Scientist: A tyrosine sits amid the helical site on our target, a Clostridium head-tail connector protein, and a nanobody is the binder.

Target: MLNLEELKNYLRIDYDYEDEFLKELLNISEAYIQSCCGDNYKNNEKLLKLATLAQRKLVADMYTNRNTTIDNKSKRDTMITTIFDLLANAGD

Starting nanobody, numbered sequentially: QVQLVESGGGLVRTGGSLRLSCAASGSSSGIALTKWYRQAPGLQREWIASIVSAGWLLYASSVEGRFTGSRENEETVYLYLNNLEPEDTAVYYCEVLFFIDPRAYWGQGTQVTVSS

A model of the two together, with the target as the first chain:
Amino acid sequence: MLNLEELKNYLRIDYDYEDEFLKELLNISEAYIQSCCGDNYKNNEKLLKLATLAQRKLVADMYTNRNTTIDNKSKRDTMITTIFDLLANAGD
Amino acid sequence: QVQLVESGGGLVRTGGSLRLSCAASGSSSGIALTKWYRQAPGLQREWIASIVSAGWLLYASSVEGRFTGSRENEETVYLYLNNLEPEDTAVYYCEVLFFIDPRAYWGQGTQVTVSS
């Protein structure tokens, strides 16, 4: 899964005063993925890489959009849905 | 100090609809993640939906297509329960993570009862 240094590199952050906030975003993103998918995908290196890619996108979205109104008809894009289906079925 | 207030439960007939709400107060930061769970008598708590501030939504397969989440603002999140069946009878809980506070907060639950 994504670590703080990888996240800072992806977001192009070269200072430290947001580190605790960024760590919290990492924790939130892992809790979100845990909801659907448990931990079995972590035993497969390819699935772990896909989970890390989804995590990176999620953290970037949270970093830029902290207060989004979401209506009850919102849908995830197909690539993210496919990744989560693979993660949820790890070990089947 | 942080408080979560769950509401919107009640008694409905099969095929009915309810809107549950999870409202936060007392935090200096907004809701980052809301997870919805339910627990029927004698069963383990079941995750059913997750809503994150960036607009990402997840559903358990048992409720996908019938339940939908929404986020009104940084303090209030809804769960719409449609086409309810007796098997949906449970106490529904929200669990919340805020942006600044690493602790998870839970509501006390709201009862949903679906009659045939």

Colleague: That is target Tyr32, surrounded by the binder's CDR1 and CDR2. All structures and outcomes here are model predictions, untested by experiment. The baseline is the best design so far.

Scientist: Do binder mutations Ser50 to Arg, Leu57 to Val, Leu58 to Phe and Phe99 to Met tighten binding?

Colleague: No, predicted binding is far weaker, with no reliable pose. Ser50, in CDR2, lies against target Tyr32 and hydrogen-bonds to target Ser35. Arginine may not fit there, but four simultaneous changes obscure the cause.

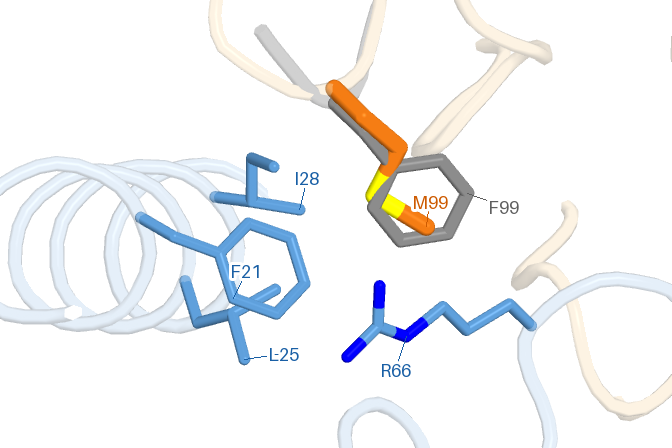
Phe99 to Met, overlaid on the earlier pose near target Phe21 and Leu25, with the old side chain gray, the new orange and target residues blue. These views use one predicted model apiece and draw its polar contacts as dashes; the discussion ignores those that don't recur across predictions.

Scientist: Do Leu58 to Trp and Leu97 to Asn make a better binder?

Colleague: Yes, a better one is predicted, and it becomes the baseline. Trp58 keeps target Cys36 and Phe84, trading Tyr32 and Arg76 for Thr81 and Asp85. Asn97, in CDR3, nearly loses target Ile28. The broad ring may cover the helical surface better, though neither mutation is isolated.

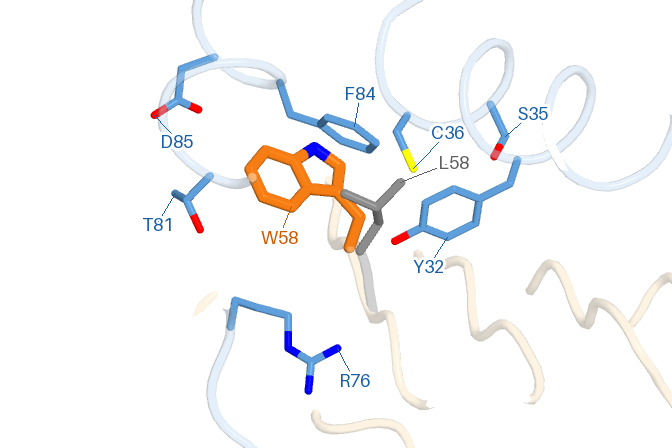
Leu58 to Trp near target Cys36, Thr81, Phe84 and Asp85.

Scientist: How do Ser50 to Gly and Phe99 to Leu alter recognition?

Colleague: Predicted recognition worsens greatly, leaving no convincing pose. Glycine lacks the hydroxyl that bonds to target Ser35, and leucine replaces a CDR3 ring resting on target Phe21, Leu25 and Arg66. Either could matter.

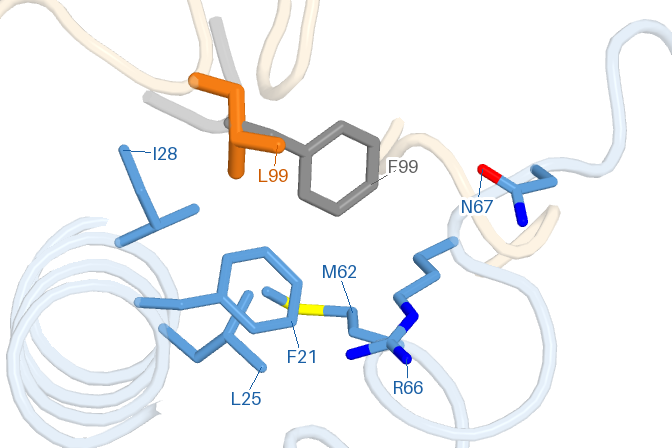
Phe99 to Leu near target Phe21, Leu25 and Arg66.

Scientist: Do Trp56 to Phe, Leu57 to Pro, Trp58 to Leu and Phe98 to Leu damage the interface?

Colleague: Yes, binding likely suffers badly, and the pose is uncertain. Two large CDR2 rings shrink, including Trp56, which hydrogen-bonds to target Asp61. Proline may also disturb the backbone that bonds to target Tyr32.

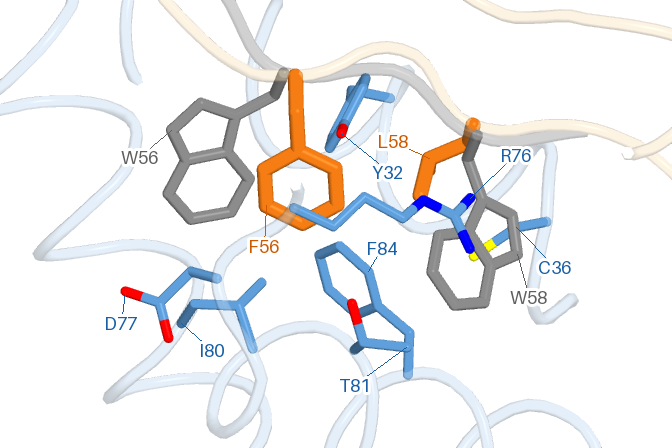
Trp56 to Phe and Trp58 to Leu near target Tyr32, Ile80 and Phe84.

Scientist: Is binding tighter with Ser53 to Asn, Gly55 to Ala, Leu57 to Ser and Pro102 to Lys?

Colleague: Yes, it is predicted to be tighter, and all four carry forward. Asn53 gains a hydrogen bond to target Asp61. Ser57 gives up packing on target Ile70, while its backbone bonds to Arg76 as well as Tyr32. Ala55 and Lys102 only graze the target. CDR2 may sit better, but the credit is shared.

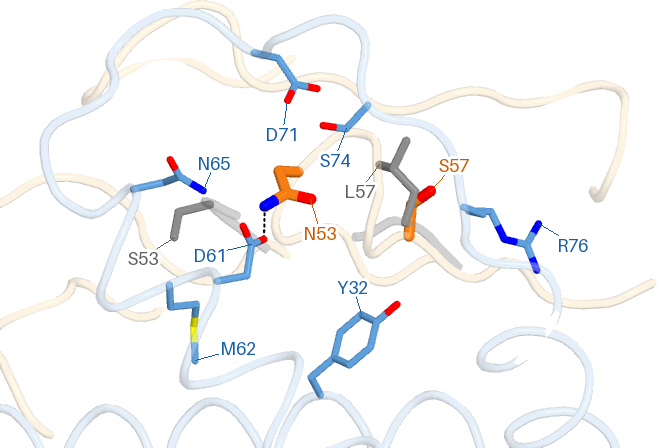
Leu57 to Ser and Ser53 to Asn near target Tyr32, Asp61 and Arg76.

Scientist: Do Trp56 to Phe and Ser57 to Leu improve the binder?

Colleague: No, the predicted binder is worse. Phe56 retains most contacts but loses target Phe84 and, lacking the indole NH, the bond to Asp61. Leu57 keeps both backbone bonds, so I suspect the lost tryptophan.

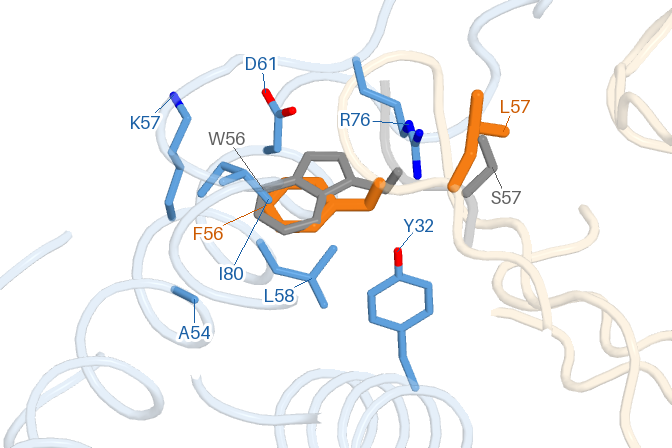
Trp56 to Phe and Ser57 to Leu near target Tyr32, Asp61 and Arg76.

Scientist: What happens to recognition with Asn53 to Tyr and Phe99 to Val?

Colleague: It deteriorates sharply in the model, with no dependable pose. Tyrosine may be too bulky to replace the bond to target Asp61, and valine too short to span target Phe21 and Leu25.

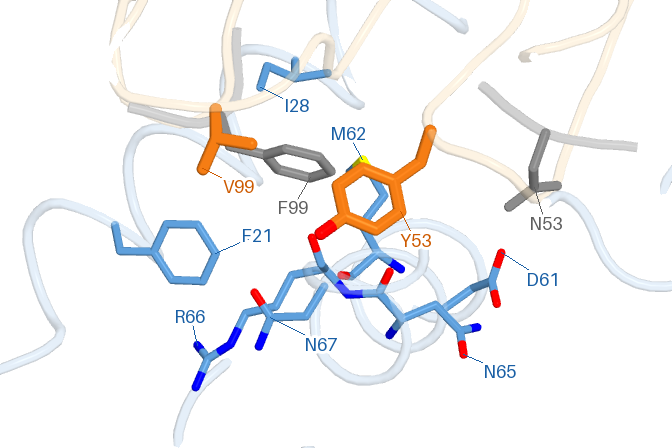
Phe99 to Val and Asn53 to Tyr, overlaid on the earlier pose near target Phe21 and Asp61.

Scientist: Is the interface harmed by Ala54 to Glu and Trp56 to Asn?

Colleague: Yes, likely severely, and no clear pose emerges. Asparagine cannot match tryptophan's coverage of target Tyr32, Leu58, Ile80 and Phe84. Ala54's backbone bonds to target Asp71, which might repel glutamate.

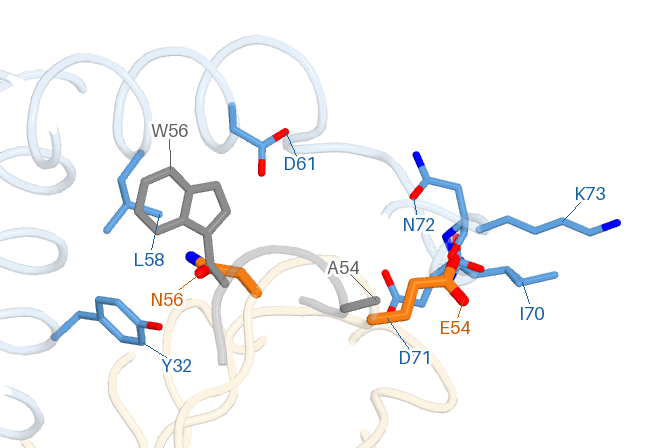
Trp56 to Asn and Ala54 to Glu, overlaid on the earlier pose near target Tyr32 and Asp71.

Scientist: Do Leu33 to Gly and Phe99 to Tyr strengthen binding?

Colleague: No, expected binding is much weaker, and the placement is unreliable. Glycine removes CDR1 packing on target Ile28, Ala31 and Tyr32, while tyrosine brings a hydroxyl to a largely nonpolar patch. Both are plausible costs.

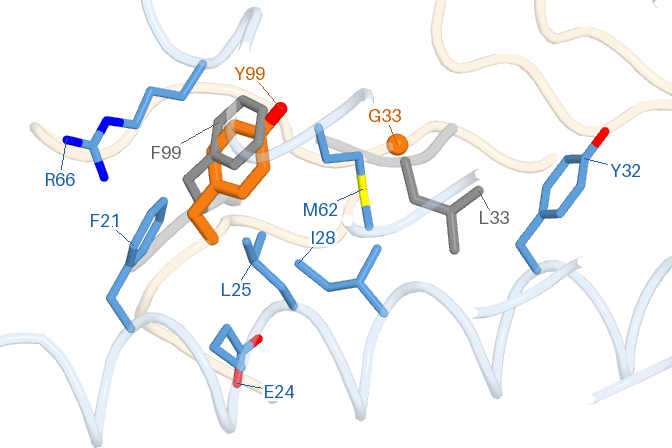
Phe99 to Tyr and Leu33 to Gly, overlaid on the earlier pose near target Phe21, Ile28 and Tyr32.

Scientist: Is the binder better with Leu33 to Arg and Asp101 to Ala?

Colleague: No, it is predicted to be far worse, without a credible pose. Asp101 only brushes target Glu24, so the likelier problem is a charge on Leu33's hydrophobic patch.

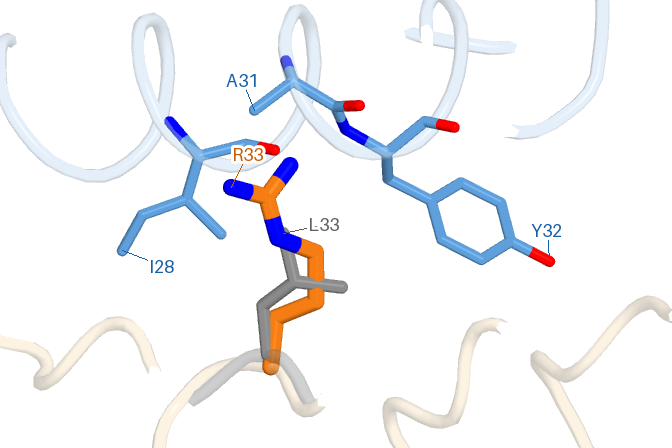
Leu33 to Arg, overlaid on the earlier pose near target Ile28, Ala31 and Tyr32.

Scientist: How does recognition respond to Val52 to Leu and Phe98 to Leu?

Colleague: Modelled recognition is much poorer. Leu52 still meets target Tyr32, Leu58 and Met62, while position 98 loses its faint contacts. Binder Leu33 and Lys35 each lose some packing, and Asn53 its hydrogen bond. A shifted fit is possible, but the contacts hardly explain so large a drop.

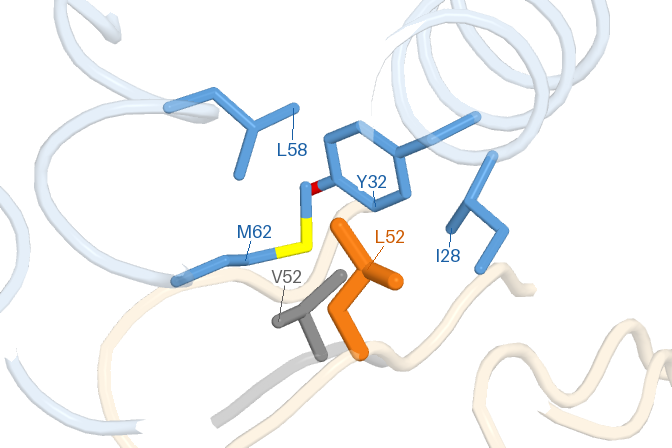
Val52 to Leu near target Tyr32, Leu58 and Met62.

Scientist: Do Trp58 to Phe and Asp101 to Glu hurt the interface?

Colleague: No, they likely benefit binding, and both join the baseline. Phe58 keeps target Cys36, Phe84 and Asp85 and releases Thr81 and Arg76, which binder Tyr59 now meets. Glu101 stays peripheral, and Asn53 loses its bond to target Asp61. The smaller ring may fit more comfortably, though the contacts leave that open.

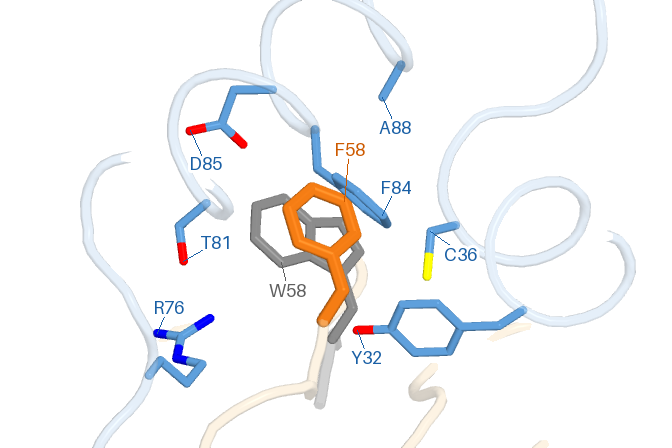
Trp58 to Phe near target Cys36, Phe84 and Asp85.

Scientist: Does the variant with Tyr59 to Pro and Phe99 to Gly bind more tightly?

Colleague: No, predicted binding falls steeply, and the pose is unresolved. Both rings disappear, one from target Arg76 and one from Phe21 and Leu25. Proline could also distort the CDR2 strand.

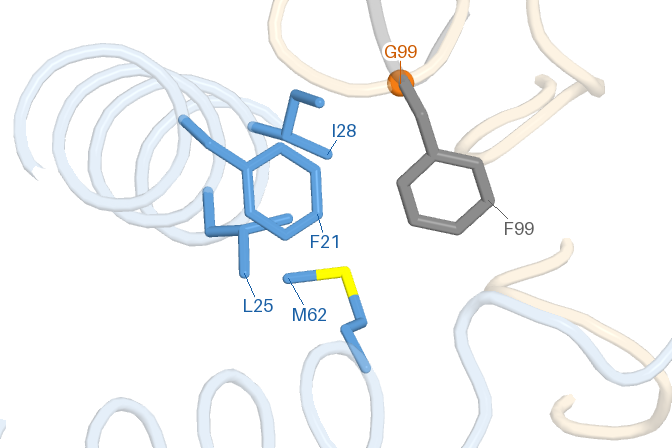
Phe99 to Gly, overlaid on the earlier pose near target Phe21 and Leu25.

Scientist: Do Lys35 to Ser and Ala55 to Pro give a better binder?

Colleague: No, a much worse one is predicted, with no trustworthy pose. Serine probably cannot reach target Ala31 and Ser35 as lysine does, and proline may strain CDR2 beside the target loop around Lys75.

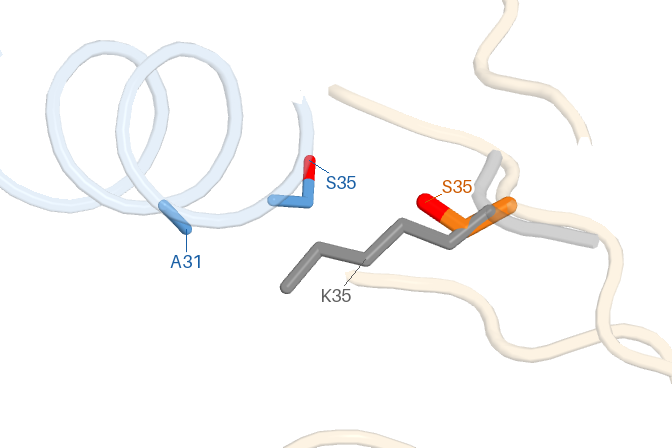
Lys35 to Ser, overlaid on the earlier pose near target Ala31 and Ser35.

Scientist: How do Val52 to Ile and Phe99 to Leu affect recognition?

Colleague: Predicted recognition is essentially unchanged, so the baseline stays. Ile52 keeps valine's partners, and Leu99 holds target Phe21 while exchanging Leu25 for Glu24. Leucine's tolerance here points toward Ser50 to Gly in the third step, although the background differs.

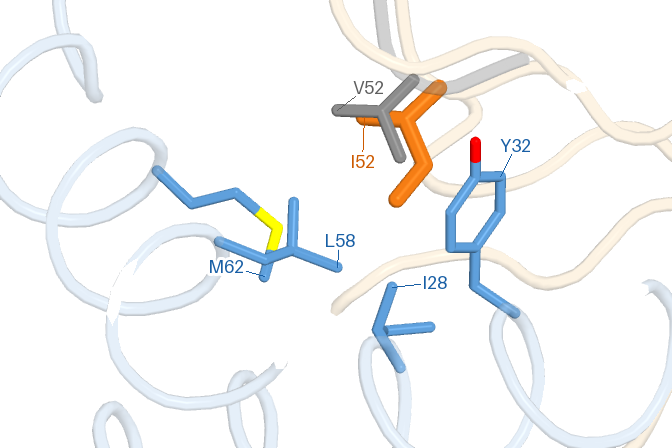
Val52 to Ile near target Tyr32, Leu58 and Met62.

Scientist: Do Asn53 to His and Ser57 to Trp damage the interface?

Colleague: Yes, binding likely suffers greatly, with no settled pose. Asn53 now only skims target Asp71, whereas Ser57's backbone bonds to target Tyr32. Tryptophan might crowd that spot, but histidine could contribute too.

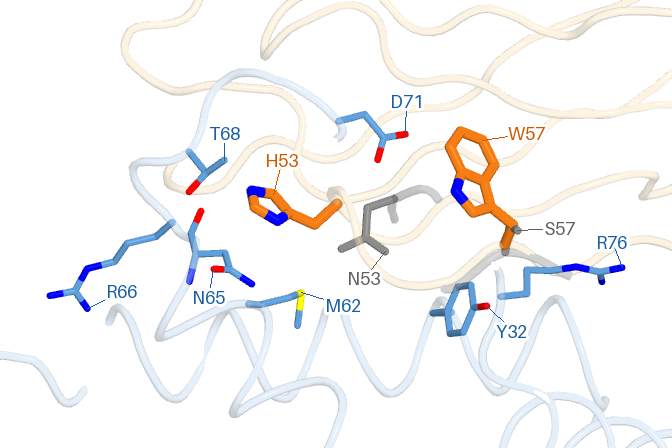
Ser57 to Trp and Asn53 to His, overlaid on the earlier pose near target Tyr32 and Asp71.

Scientist: Which design is best overall?

Colleague: The baseline from the twelfth step, predicted to be far better than the start, with a confidently modelled interface. It carries Asn53, Ala55, Ser57, Phe58, Asn97, Glu101 and Lys102.

Final sequence: QVQLVESGGGLVRTGGSLRLSCAASGSSSGIALTKWYRQAPGLQREWIASIVNAAWSFYASSVEGRFTGSRENEETVYLYLNNLEPEDTAVYYCEVNFFIEKRAYWGQGTQVTVSS

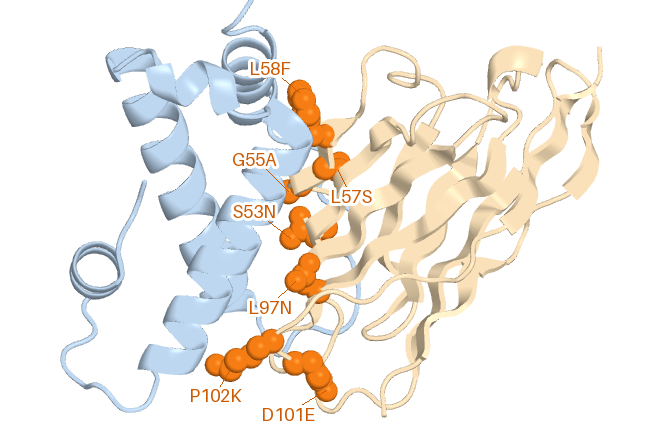
The whole final complex, with the target pale blue, the binder pale orange and side chains differing from the start as orange spheres.

Scientist: So what does this target want?

Colleague: The predictions favor nonpolar packing around target Tyr32, from binder Leu33, Val52 or Ile52, and Trp56, which also hydrogen-bonds to target Asp61. They favor small, polar Ser50 at target Ser35, Lys35's long reach, and a backbone bond from position 57 to target Tyr32. Position 58 suits an aromatic against target Cys36 and Phe84, preferably phenylalanine, and position 99 suits phenylalanine, or perhaps leucine, against target Phe21. At the rim, binder Glu64 and Lys102 form salt bridges with target Arg76 and Glu20.

They disfavor shrinking Trp56, glycine or arginine at 33 or 50, and proline in CDR2. Every step changes several residues, so each preference remains an inference.